Target, a GNAT family N-acetyltransferase: MMEILQGNNKFYVGNEASPDAEITFQPSGDAIVIDHTYTDPKLRGQGIAKQLVERAVDYAREHNLKIVPLCPYARVVMERDPEMQSLIK

Starting minibinder: DEFLRRLERLRKFHEELMRQSREIYERYRGRSLLLIEGLARLIDSFFPGMAEDYRRAFKRLLARGKSSEEIYNKFAYIIRIAYNEAADDLDANR

Structure prediction before any mutation:
């Protein structure tokens, strides 16, 4: 089982400096802008990309932030779930 | 093989988006505001509703002094990682 860890404006799996997977975002007023995700091919097929988006959504919810999903993948994931969709700015 | 069909559709979708983005970059390289508008309209045609987010984000990059090449590279990067993540998601759900 892979543990998702929190870093500075990011969530990641593995080593913070050279993660096996990560999602990063930039603060922007009342929102965070998701503009980077990465999943190492060795983790392919484990759903980690979606889990990272879900973790970023939880973070935004916890901090009363909206999300600008600049990454089309993140946007699609969020639009499929009404609770996540409500956070799209 | 259903996975393979879905992956092939995703690959073709990604390749067409990238092809069109390169044409837009070549047309407007060095003309950053025109490039931004072209890329925003392009992304919106593939993912309806995203144009204004891209305009805002890329105008911010321009305000920070990024070149038209740097803006295009950011666009291309975002699309490449979105494709990779979508492919991974298909694999996880096969």
């Amino acid at each position: 089982m892979m543990e998702i860890l929190q870093g500075n404006n990011k969530f990641y799996v593995g080593n913070e400096a050279s993660p096996d997977a990560e999602i990063t975002f930039q603060p922007s007023g009342d929102a965070i802008v998701i503009d980077h995700t990465y999943t190492d091919p060795k983790l392919r097929g484990q759903g980690i990309a979606k889990q990272l988006v879900e973790r970023a959504v939880d973070y935004a919810r916890e901090h009363n932030l909206k999300i600008v999903p600049l990454c089309p993948y993140a946007r699609v994931v969020m639009e499929r779930d009404p609770e996540m969709q409500s956070l799209i700015k | 093989d259903e996975f393979l069909r879905r992956l092939e559709r995703l690959r073709k979708f990604h390749e067409e988006l990238m092809r069109q983005s390169r044409e837009i970059y070549e047309r407007y390289r060095g003309r950053s505001l025109l490039l931004i508008e072209g890329l925003a309209r392009l992304i919106d045609s593939f993912f309806p509703g995203m144009a204004e987010d891209y305009r805002r984000a890329f105008k911010r990059l321009l305000a920070r002094g990024k070149s038209s090449e740097e803006i295009y590279n950011k666009f291309a990067y975002i699309i490449r990682i979105a494709y990779n993540e979508a492919a991974d998601d298909l694999d996880a759900n096969r």

The site centers on target Leu70, Pro72 and Tyr73, bordered by Arg75, a strand running from Asp35 to Thr39, and a loop carrying Arg44. The binder meets it mainly with its third and fourth helices. All structures and outcomes here are computed predictions, not assay results. Each variant is made from, and compared with, the best design so far, called the incumbent.

Problem: Binder Asp53, in helix 3, touches target Val68 and forms a salt bridge with Arg75. Binder Asp88, in helix 4, touches target Arg44. What do aspartate 53 to arginine and aspartate 88 to alanine together do to binding?

Solution: They greatly weaken predicted binding, and no reliable pose emerges. Arginine probably repels target Arg75, though the two substitutions cannot be judged separately.

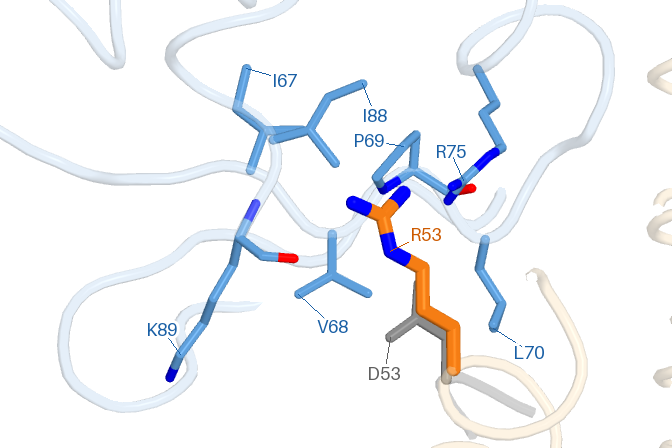
Aspartate 53 to arginine, overlaid on the earlier pose near target Val68 and Arg75, with the old side chain gray, the new one orange and target residues blue. The close-ups each come from a single predicted structure, whose polar contacts are dashed; some don't hold up in repeat predictions, and the text doesn't count them.

Problem: Binder Ala57, in helix 3, rests against target Leu70. How does alanine 57 to valine rate as a modification?

Solution: Most likely neutral for predicted binding, so the incumbent stays. Valine still meets Leu70, suggesting room for a little more bulk but no reward for it.

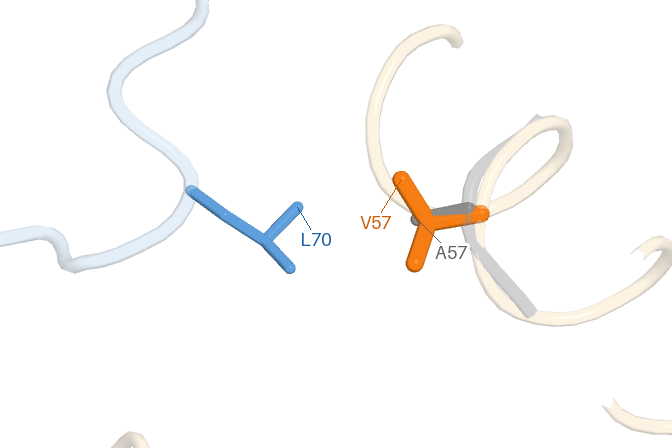
Alanine 57 to valine, beside target Leu70.

Problem: In helix 4, binder Glu85 touches target Thr37, Ala49 and Tyr73 and hydrogen-bonds to Thr39, while binder Asp91 touches target Gly45. Are glutamate 85 to lysine and aspartate 91 to threonine together predicted to strengthen or weaken binding?

Solution: To weaken it greatly, leaving the binder's placement uncertain. Making the binder more positive may be costly at a site bordered by arginines, but neither substitution is isolated.

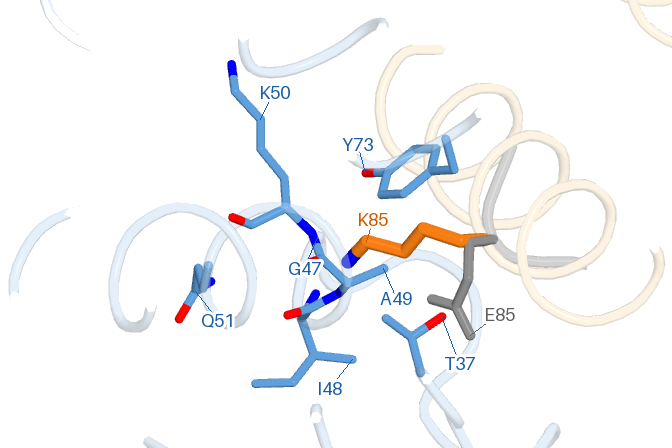
Glutamate 85 to lysine, overlaid on the earlier pose near target Thr37, Ala49 and Tyr73.

Problem: Binder Lys74, in helix 4, forms a salt bridge with target Asp35. What is the impact of lysine 74 to phenylalanine?

Solution: Computed binding strength is about the same, and the incumbent stays. The ring meets target Leu70 instead, so a nonpolar contact may offset the lost charge pair.

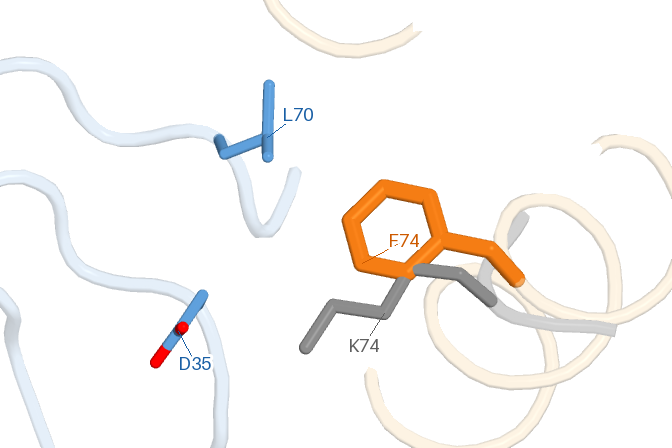
Lysine 74 to phenylalanine, with target Asp35 and Leu70.

Problem: Binder Ile79, in helix 4, lies against target Pro72. What does isoleucine 79 to tryptophan do to binding?

Solution: It sharply weakens modelled binding, with no dependable pose. The indole ring is probably too large for the space beside the proline.

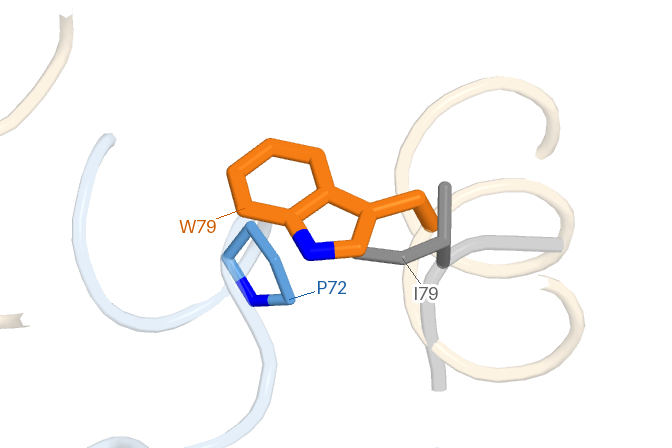
Isoleucine 79 to tryptophan, near target Pro72.

Problem: Binder Ile43, in helix 2, only grazes target Pro72. How does isoleucine 43 to phenylalanine rate?

Solution: Very harmful to predicted binding. The complex cannot be modelled reliably, and so faint a contact does not explain the loss. The ring may disturb packing between the binder's own helices.

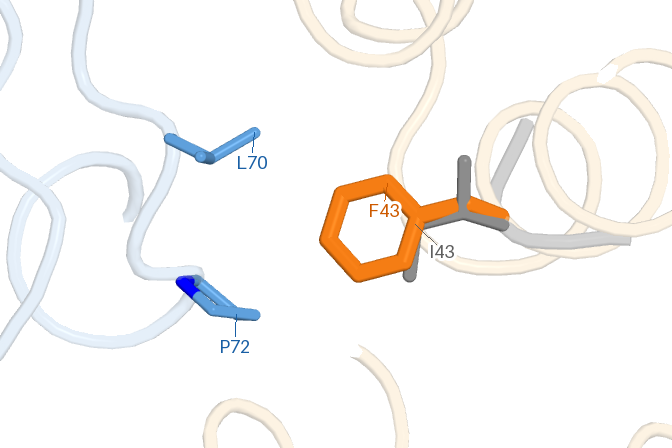
Isoleucine 43 to phenylalanine, with target Leu70 and Pro72.

Problem: Binder Met50, in helix 3, nestles among target Leu70, Pro72 and Arg75. Is methionine 50 to arginine predicted to strengthen or weaken binding?

Solution: To weaken it greatly, with no settled pose. A positive charge likely suits neither the nonpolar patch nor the neighboring Arg75.

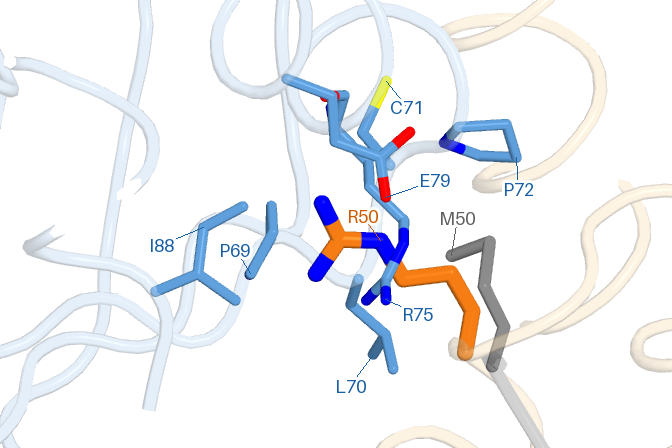
Methionine 50 to arginine, overlaid on the earlier pose near target Leu70, Pro72 and Arg75.

Problem: The incumbent still has Ile43 at the fringe of target Pro72. What is the impact of isoleucine 43 to leucine?

Solution: Predicted binding strength decreases, though less than with phenylalanine, and the pose is again uncertain. Leucine matches isoleucine in size, so shape appears to matter here.

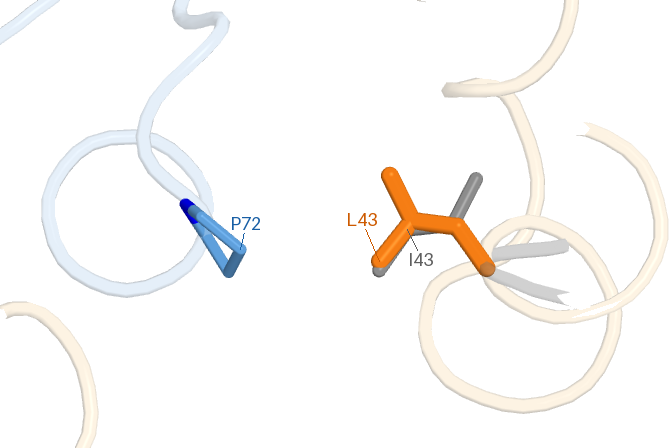
Isoleucine 43 to leucine, near target Pro72.

Problem: Binder Glu85 sits against target Thr37, Ala49 and Tyr73 and hydrogen-bonds to Thr39. What does glutamate 85 to serine do to binding?

Solution: It greatly strengthens predicted binding, and this variant becomes the incumbent. Serine hydrogen-bonds to Thr37 and keeps the Tyr73 contact. A short polar side chain probably fits where a long one, whether glutamate or lysine, is crowded.

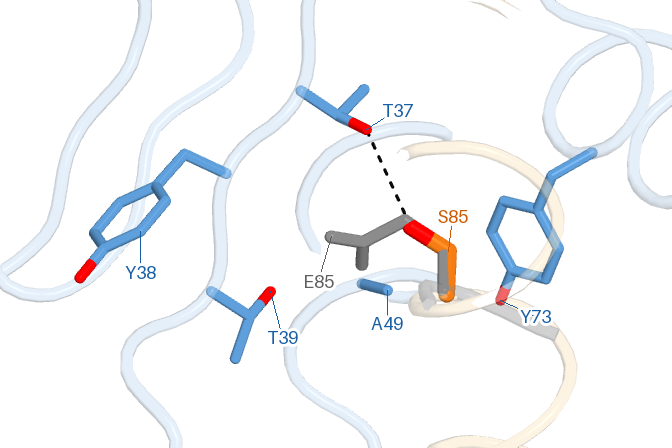
Glutamate 85 to serine, with target Thr37, Thr39 and Tyr73.

Problem: In helix 4, binder Ala82 now touches target Pro72 and Tyr73, while binder Ala86 just brushes that tyrosine. How do alanine 82 to methionine and alanine 86 to isoleucine rate together?

Solution: Harmful, the prediction says. Isoleucine reaches Tyr73, but methionine touches only Pro72, and binder Ile79 loses its contact with that proline. Added bulk may wedge the helix away, though either substitution could be responsible.

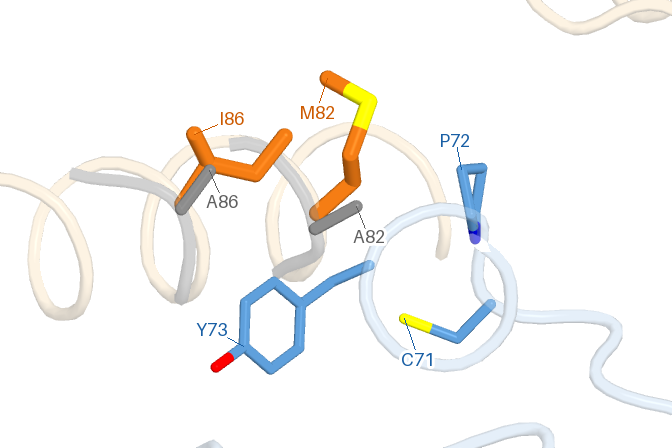
Alanine 82 to methionine and alanine 86 to isoleucine, with target Pro72 and Tyr73.

Problem: Binder Arg60, in helix 3, makes glancing contact with target Ser28. Is arginine 60 to asparagine predicted to strengthen or weaken binding?

Solution: Neither; predicted binding stays about the same, and the incumbent is kept. Asparagine has no lasting target contact, suggesting that this position contributes little.

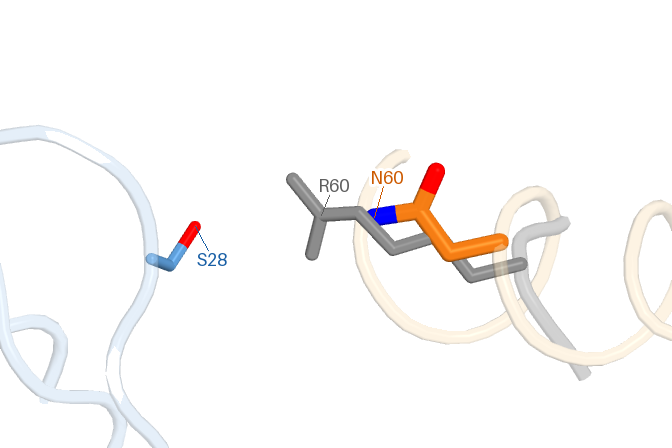
Arginine 60 to asparagine, near target Ser28.

Problem: Binder Ala86 scarcely reaches target Tyr73. What does alanine 86 to phenylalanine do to binding?

Solution: It strengthens modelled binding and joins Ser85 in the incumbent. The ring lies against target Pro72, Tyr73 and Val76, probably covering nonpolar surface that alanine leaves open. Binder Asp88 also gains a hydrogen bond to the backbone of target Ala49.

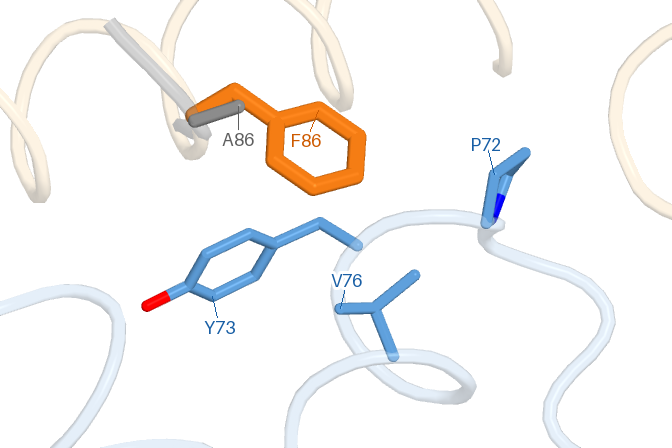
Alanine 86 to phenylalanine, with target Pro72, Tyr73 and Val76.

Problem: Binder Tyr54, in helix 3, leans on target Leu70 and hydrogen-bonds to its backbone. How does tyrosine 54 to histidine rate?

Solution: Very harmful to computed binding. Histidine still touches Leu70 but loses the hydrogen bond, probably because it is too short. The salt bridge from binder Asp89 to target Arg80 also disappears.

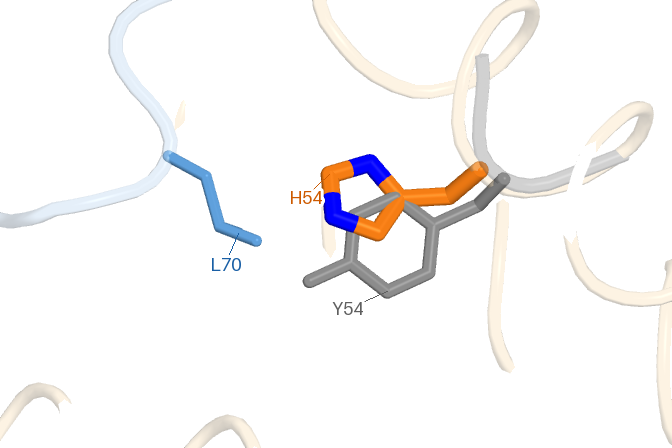
Tyrosine 54 to histidine beside target Leu70, with the old binder overlaid on the new pose.

Problem: Binder Ala87, in helix 4, lightly touches target Arg44. Is alanine 87 to leucine predicted to strengthen or weaken binding?

Solution: To strengthen it, and the substitution is carried forward. Leucine settles against Arg44, plausibly along the nonpolar part of its side chain. This seems to outweigh lost contacts with target Asp35 and Gly45.

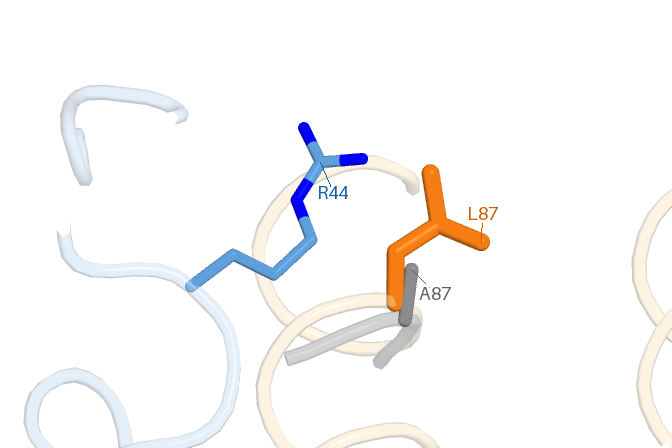
Alanine 87 to leucine, beside target Arg44.

Problem: Binder Gly38, in helix 2, has no consistent contact with the target. What is the impact of glycine 38 to lysine?

Solution: Expected binding strength is essentially unaffected, and the incumbent stays. Lysine finds no stable partner either, presumably because it lies away from the site.

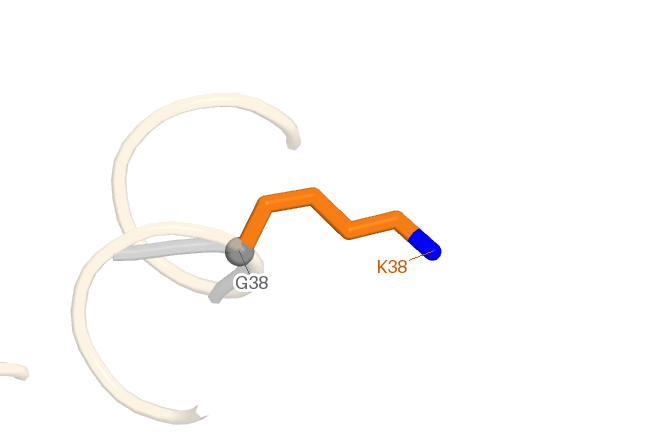
Glycine 38 to lysine, with no target residue near enough to draw.

Problem: Binder Gly49, in a loop, hydrogen-bonds through its backbone to target Arg75, and binder Tyr54 bonds to the backbone of target Leu70. What do glycine 49 to tryptophan and tyrosine 54 to tryptophan together do to binding?

Solution: They greatly weaken predicted binding. Binder Trp54 keeps the bond to Leu70 and adds contact with target Pro72, whereas binder Trp49 loses its bond and only skims target Arg75 and Glu79. The loop may need glycine's flexibility, but crowding at position 54 cannot be excluded.

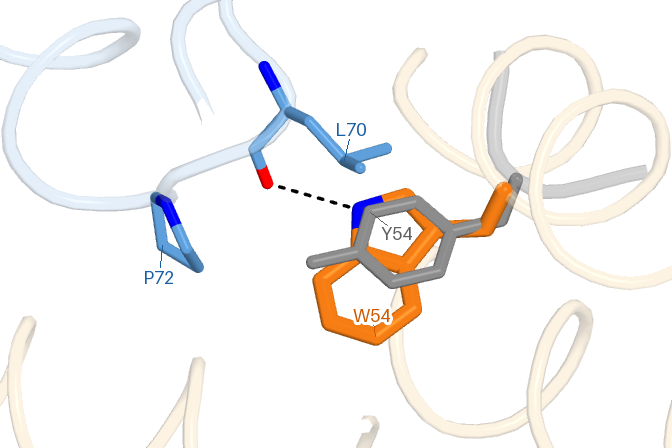
Tyrosine 54 to tryptophan, with target Leu70 and Pro72.

Problem: Binder Phe86 covers target Pro72, Tyr73 and Val76. How does phenylalanine 86 to tyrosine rate?

Solution: Harmful to modelled binding. Tyrosine retains the Tyr73 and Val76 contacts but leaves Pro72. Its hydroxyl may sit poorly in this nonpolar setting and shift the ring.

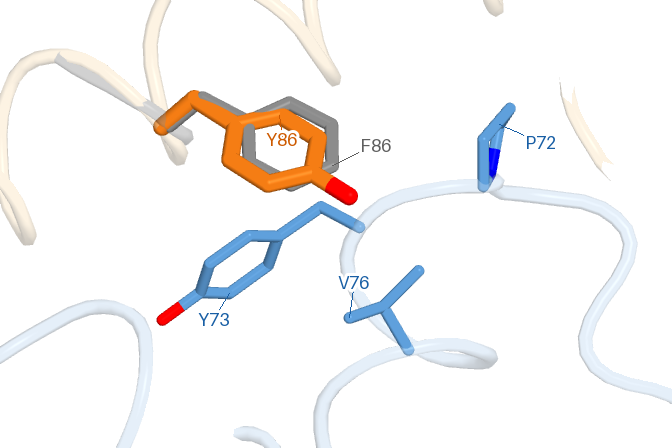
Phenylalanine 86 to tyrosine, with target Pro72, Tyr73 and Val76.

Problem: In helix 4, binder Tyr77 and Ile81 both touch target His36, and the tyrosine hydrogen-bonds to it. Are tyrosine 77 to serine and isoleucine 81 to glycine together predicted to strengthen or weaken binding?

Solution: To strengthen it, making this variant the incumbent. Serine hardly reaches His36, but the glycine backbone hydrogen-bonds to target Thr37. Binder Asp88 gains contact with target Thr39 and a bond to the backbone of target Gln46. Smaller residues may let the helix approach the strand more closely, though neither substitution can be credited alone.

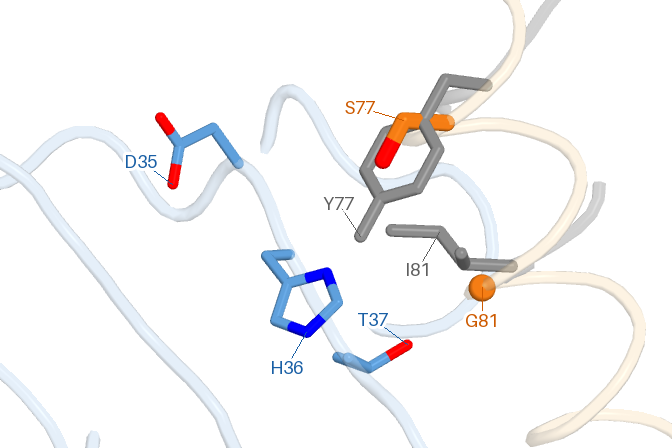
Tyrosine 77 to serine and isoleucine 81 to glycine, with target Asp35, His36 and Thr37.

The best design overall carries Ser77, Gly81, Ser85, Phe86 and Leu87. Its interface is modelled with confidence, and its predicted binding is far stronger than that of the start.

Final sequence: DEFLRRLERLRKFHEELMRQSREIYERYRGRSLLLIEGLARLIDSFFPGMAEDYRRAFKRLLARGKSSEEIYNKFASIIRGAYNSFLDDLDANR

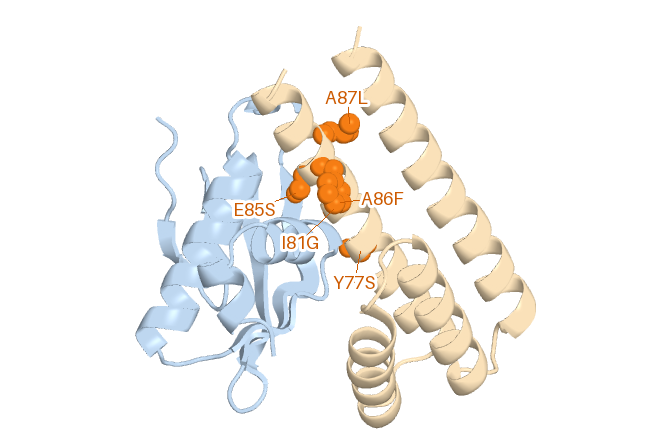
The whole final complex, with the target pale blue, the binder pale orange and side chains that differ from the start as orange spheres.

The predictions favor a close nonpolar fit over target Leu70, Pro72, Tyr73 and Val76, supplied by binder Phe47, Met50, Ile78, Ile79, Ala82 and Phe86. Polar contacts surround this patch: binder Tyr54 reaches the backbone of target Leu70, binder Asp53 pairs with target Arg75, and binder Asp88 bonds to the target backbone from Gly45 to Ala49. Facing the target strand, small residues are favored, with serine at binder position 85 and the serine and glycine pair at 77 and 81. Leucine at 87 suits target Arg44.

In the binder, the predictions disfavor arginine at 50, tryptophan at 79, histidine at 54, tyrosine in place of Phe86, and leucine or phenylalanine in place of Ile43. They also disfavor the paired substitutions that remove acidic residues while adding positive charge at 53 or 85, and those that add bulk at 49 and 54 or at 82 and 86.